Reading the interface of a minibinder for phosphinothricin acetyltransferase

The target is phosphinothricin acetyltransferase from Chloroflexota: MRIDIVTQADVELYEAFQRLVPQLTDNNPPPSLDDLADLVRDAASTLMIARDADGKIVGALTLSVYRVPTGIRSIIEDVIVDNTARGQGIGEALMKRAIEIAREKGAQNISLTSNPMREAANRLYLRVGFKKRETNAYQMKL

The starting design is a 64-residue helical minibinder: MFTKEELNDLTELVAYDKPEDEEIVKARLREKGPEGAAQFLAFAEKQSEKVAARLRRILAEMNQ

Its first helix lies across the target's E119 and A120 and reaches the loop carrying R86 and G87. Its second helix meets the target's E119, R123 and R127. Every structure and binding outcome here comes from computation, not experiment.

Mutations always belong to the binder, and the residues they touch belong to the target. Each variant is compared with the working design, the best so far, which changes only where stated.

1. D9 hydrogen-bonds to the backbone of E119 and A120, while E12 forms a salt bridge with R86 and rests on A120. Does D9→A/E12→M make the association less stable?

Prediction: Yes, much less stable. No reliable bound arrangement emerges. Removing both carboxylates probably strips the first helix of its polar anchors.

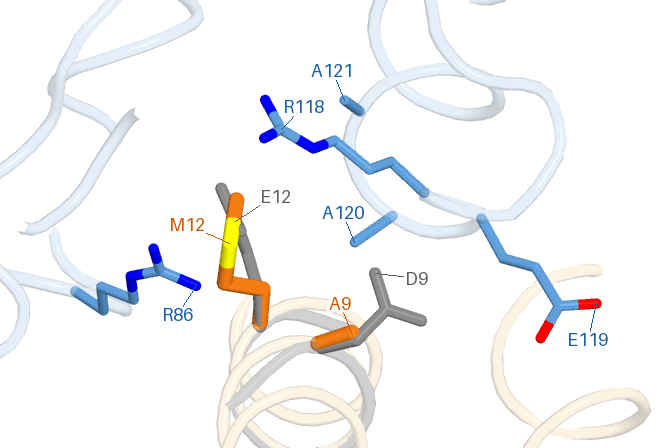
D9→A/E12→M overlaid on the working design's pose near R86, E119 and A120, with old side chains gray, new ones orange and target residues blue. These views use one predicted model apiece and draw its polar contacts as dashes; only those that persist from model to model count as bonds in the text.

2. Next to E12, L13 packs against E119 and A120. Does the E12→G/L13→K variant gain or lose affinity?

Prediction: It loses a great deal. Its placement is uncertain. Glycine cannot pair with R86, and lysine may bring charge into a spot suited to hydrocarbon.

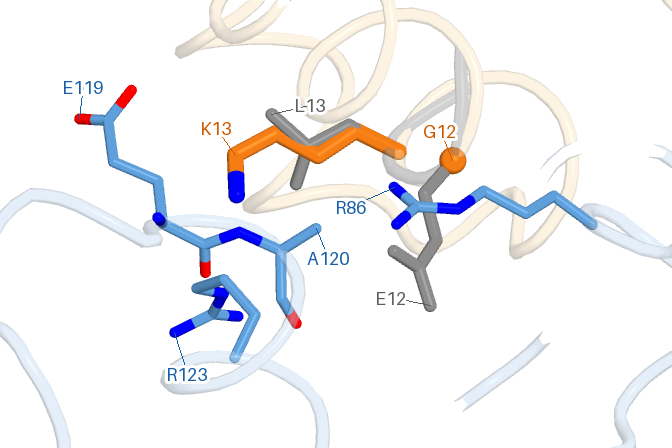
E12→G/L13→K overlaid on the working design's pose near R86, E119 and A120.

3. Like D9, Y16 hydrogen-bonds to the A120 backbone, and it also leans on A120 and R127. By your best estimate, does D9→N/Y16→L strengthen, weaken or preserve binding?

Prediction: Weakens, by this estimate. The model finds no dependable fit. Neutral asparagine may hold the backbone less well than aspartate, or leucine may replace the ring poorly.

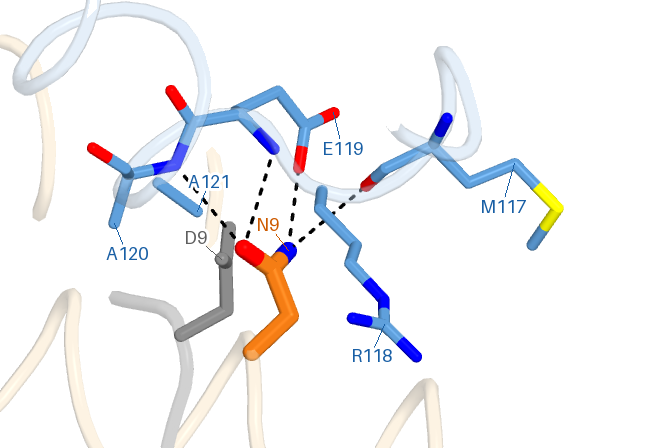
D9→N beside the target stretch from M117 to A121.

4. E12 pairs with R86, and the binder's R28 with E119. True or false: would E12→N/R28→V cost some binding?

Prediction: True, much binding is lost. The binder has no convincing position. Neither replacement can form a salt bridge, a plausible cause.

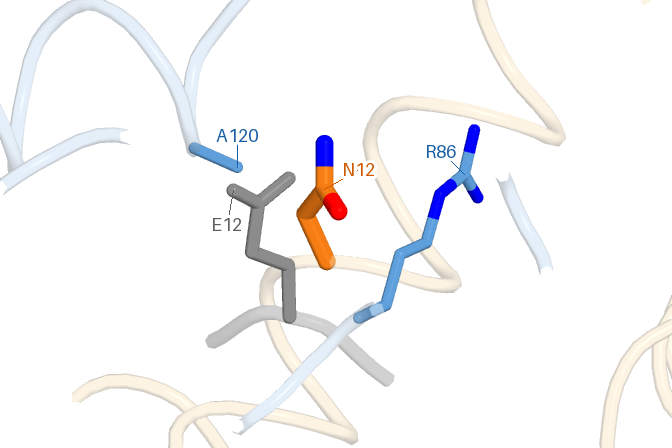
E12→N near R86 and A120.

5. I24, in the second helix, packs against R123, while K50, in the fourth, makes no lasting contact. Does I24→F/K50→I leave affinity intact?

Prediction: Affinity actually increases, and this becomes the working design. F24 lies against E119, and I50 grazes R86. Elsewhere, binder E20 gains a salt bridge with R127, and D9 no longer sits close to E119's like charge, although R28 loses its pairing with E119. The ring may seat the helices better, but neither mutation is tested alone.

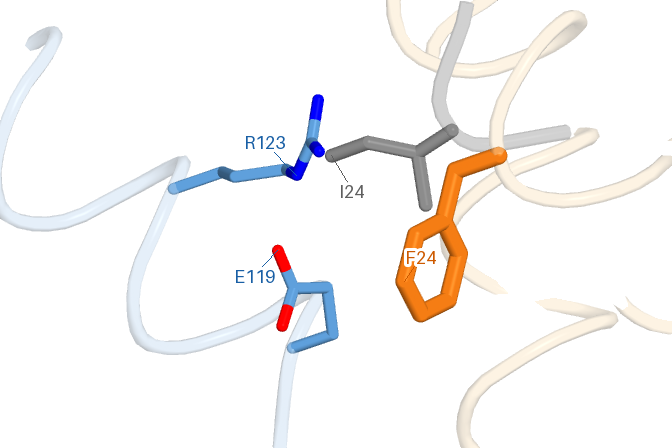
I24→F near E119 and R123.

6. E12 now rests on A120, and L13 on E119 and A120. Does E12→T/L13→N make the association less stable?

Prediction: Yes, far less stable. No trustworthy complex forms. These shorter, polar side chains probably cover the A120 patch poorly.

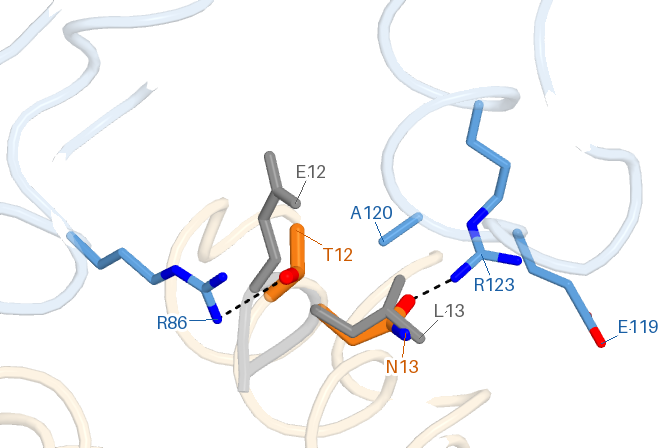
E12→T/L13→N near R86, E119, A120 and R123.

7. T11 lies against R86, and L13 against E119 and A120. Does T11→E/L13→M gain or lose affinity?

Prediction: It loses affinity. Yet E11 adds a salt bridge with R86, and M13 keeps leucine's partners. The contacts do not explain the loss.

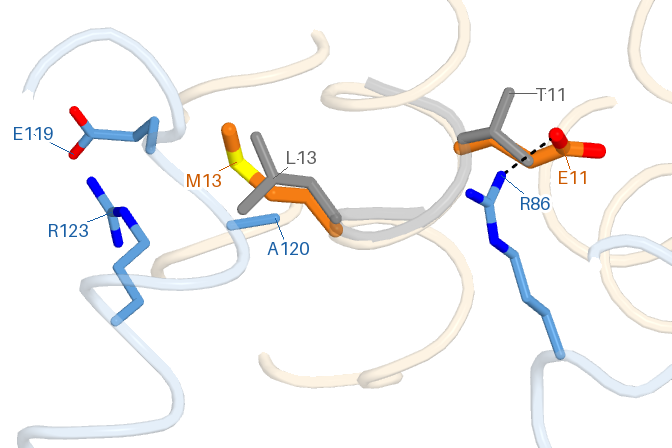
T11→E/L13→M near R86, E119 and A120.

8. K4 forms a salt bridge with D26, and R54 just brushes G87. Would you estimate that K4→R/R54→M strengthens, weakens or preserves binding?

Prediction: Roughly preserves it. Neither new residue holds a steady contact, while binder Q47 gains a hydrogen bond to R86. The D26 pairing seems dispensable here.

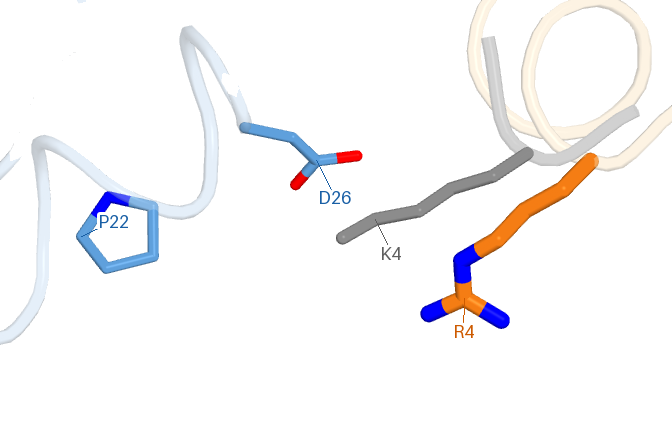
K4→R near P22 and D26.

9. K4 pairs with D26, and D21 with R123 and R127. True or false: would K4→Y/D21→Q cost some binding?

Prediction: True, and the loss is large. The binder's position becomes uncertain. Since variant 8 tolerates losing the D26 pairing, suspicion falls on removing D21's charge beside the arginines, though tyrosine could contribute.

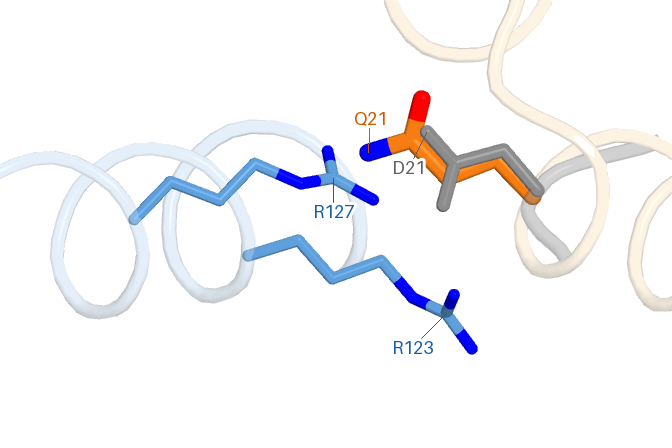
D21→Q overlaid on the working design's pose near R123 and R127.

10. A15 packs against R86, and S48, in a binder loop, only skims N83 and R86. Does A15→G/S48→N leave affinity intact?

Prediction: Affinity rises sharply, giving a new working design. N48 hydrogen-bonds to the backbone of N83 and R86 and rests on T84, while G15 lightly touches G87. Binder N8 trades its backbone hydrogen bond with R86 for a bond to N83, and E12 regains its salt bridge with R86. The longer amide probably reaches backbone that serine cannot, and glycine may make room for the target loop.

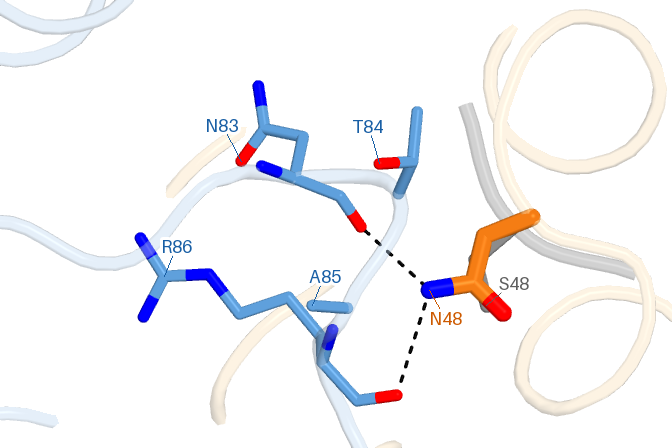
S48→N beside N83, T84, A85 and R86.

11. E12 pairs with R86 and touches A120, while F24 packs against E119. Does E12→K/F24→Y make the association less stable?

Prediction: Yes, much less stable. No credible docking results. Lysine facing R86 likely turns attraction into repulsion, leaving the effect of tyrosine's hydroxyl unknown.

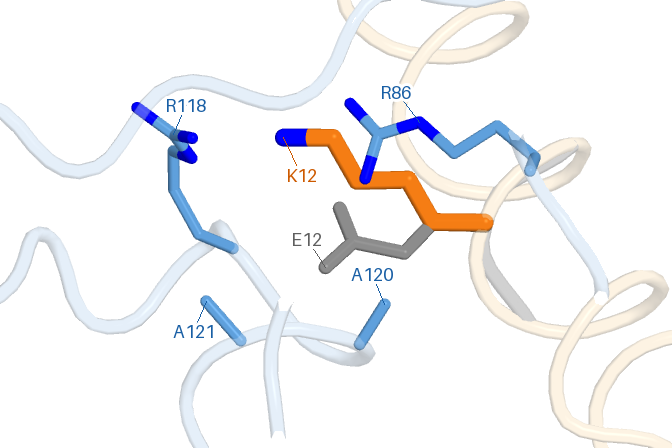
E12→K overlaid on the working design's pose near R86 and A120.

12. T3 has no regular target contact, and Y16 rests on A120 and hydrogen-bonds to its backbone. Does T3→S/Y16→F gain or lose affinity?

Prediction: It gains affinity and becomes the working design. S3 stays out of contact. F16 gives up the hydrogen bond but packs against A120 and L124, suggesting that this nonpolar patch suits a plain ring.

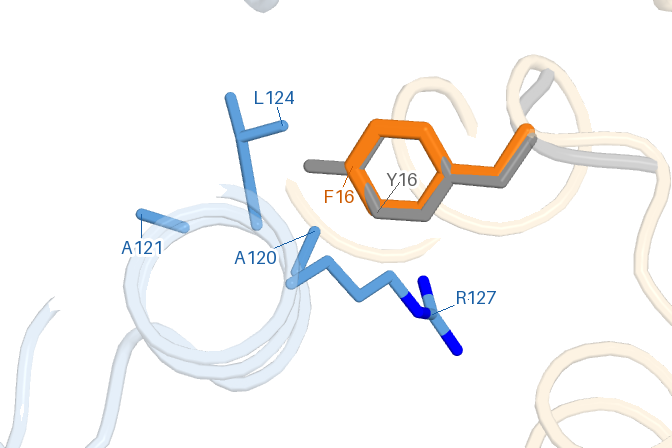
Y16→F near A120, A121, L124 and R127.

13. E12 pairs with R86 and touches A120, while F16 covers A120 and L124. What is your best estimate: does E12→D/F16→E strengthen, weaken or preserve binding?

Prediction: Weakens it greatly. D12 keeps the salt bridge but leaves A120. E16 pairs with R127, while E20 loses that partner. Charge pairing apparently cannot make up for the lost nonpolar packing.

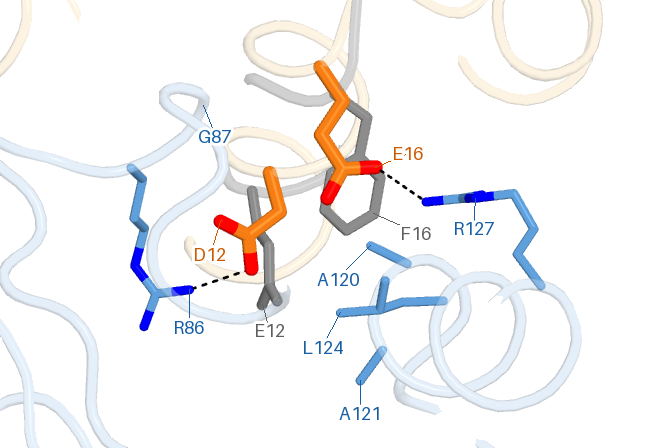
E12→D/F16→E near R86, A120, L124 and R127.

14. T11 touches R86, and E31 has no steady partner. True or false: would T11→Y/E31→A cost some binding?

Prediction: False; binding stays about the same. Y11 packs against N83 and R86 and hydrogen-bonds to the N83 backbone, while A31 makes no lasting contact. Why the added contacts bring no clear gain is unexplained.

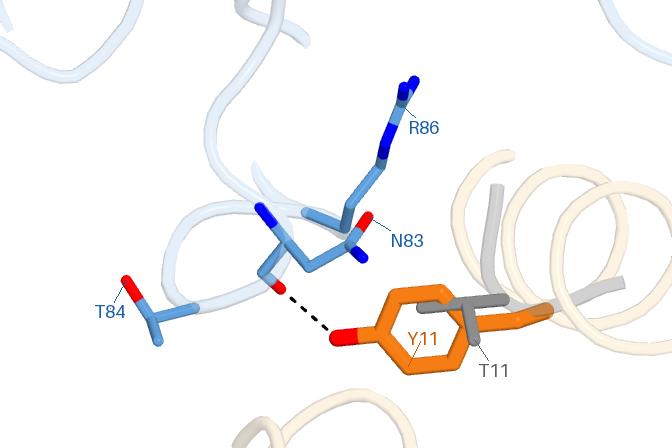
T11→Y near N83, T84 and R86.

15. E12 pairs with R86, and both it and L13 rest on A120, with L13 also touching E119. Does E12→R/L13→I leave affinity intact?

Prediction: No, affinity drops steeply. I13 keeps leucine's partners, but R12 puts a positive charge close to R86. Repulsion is the likeliest explanation.

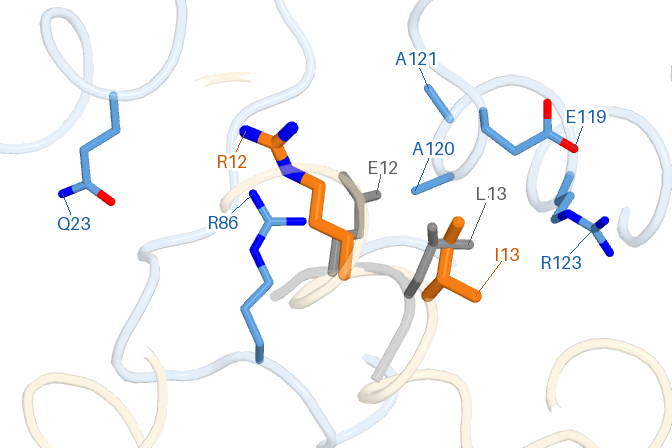
E12→R/L13→I near R86, E119 and A120.

16. T11 packs against R86, and R54 grazes G87. Does T11→I/R54→I make the association less stable?

Prediction: Yes, far less stable. I11 hardly reaches R86, and I54 has no steady contact. The K4–D26 and L13–E119 contacts also disappear. The first helix may shift, but these changes hardly explain so large a drop.

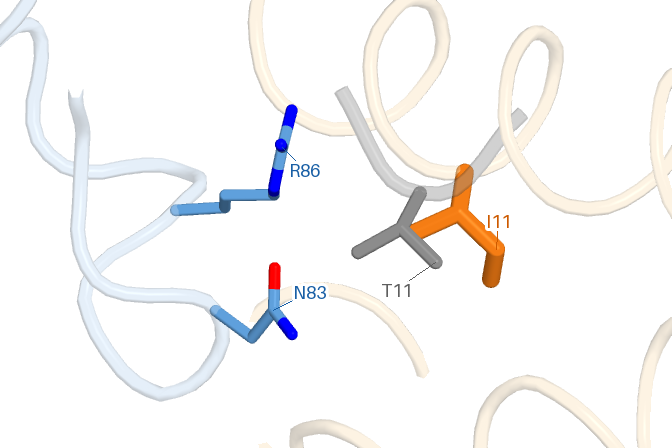
T11→I near N83 and R86.

The best design overall is variant 12, which carries T3→S/A15→G/Y16→F/I24→F/S48→N/K50→I: MFSKEELNDLTELVGFDKPEDEEFVKARLREKGPEGAAQFLAFAEKQNEIVAARLRRILAEMNQ

It is predicted to bind far better than the start, with a confidently modelled interface.

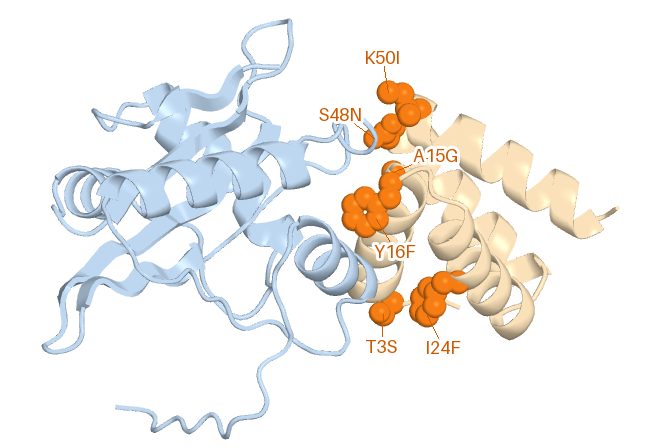
The whole final complex, with the target pale blue, the binder pale orange and the side chains that differ from the start as orange spheres.

What does this target want? Because mutations come in pairs, individual roles remain inferences. The predictions favor nonpolar cover from binder L13, F16 and F24 over the target's E119, A120 and L124. They favor acidic side chains around that patch: D9 at the backbone of E119 and A120, E12 at R86, and E20 and D21 at R127, with D21 also reaching R123. At the target loop from N83 to G87, they favor the hydrogen-bonding amides of N8 and N48, together with a small G15.

The predictions argue against positive charge at position 12, a charged replacement for the ring at 16, and neutralizing D9 or D21. Every variant that replaces E12 or L13 fares worse, even with similar side chains. Extra salt bridges or hydrogen bonds do not guarantee better predicted binding.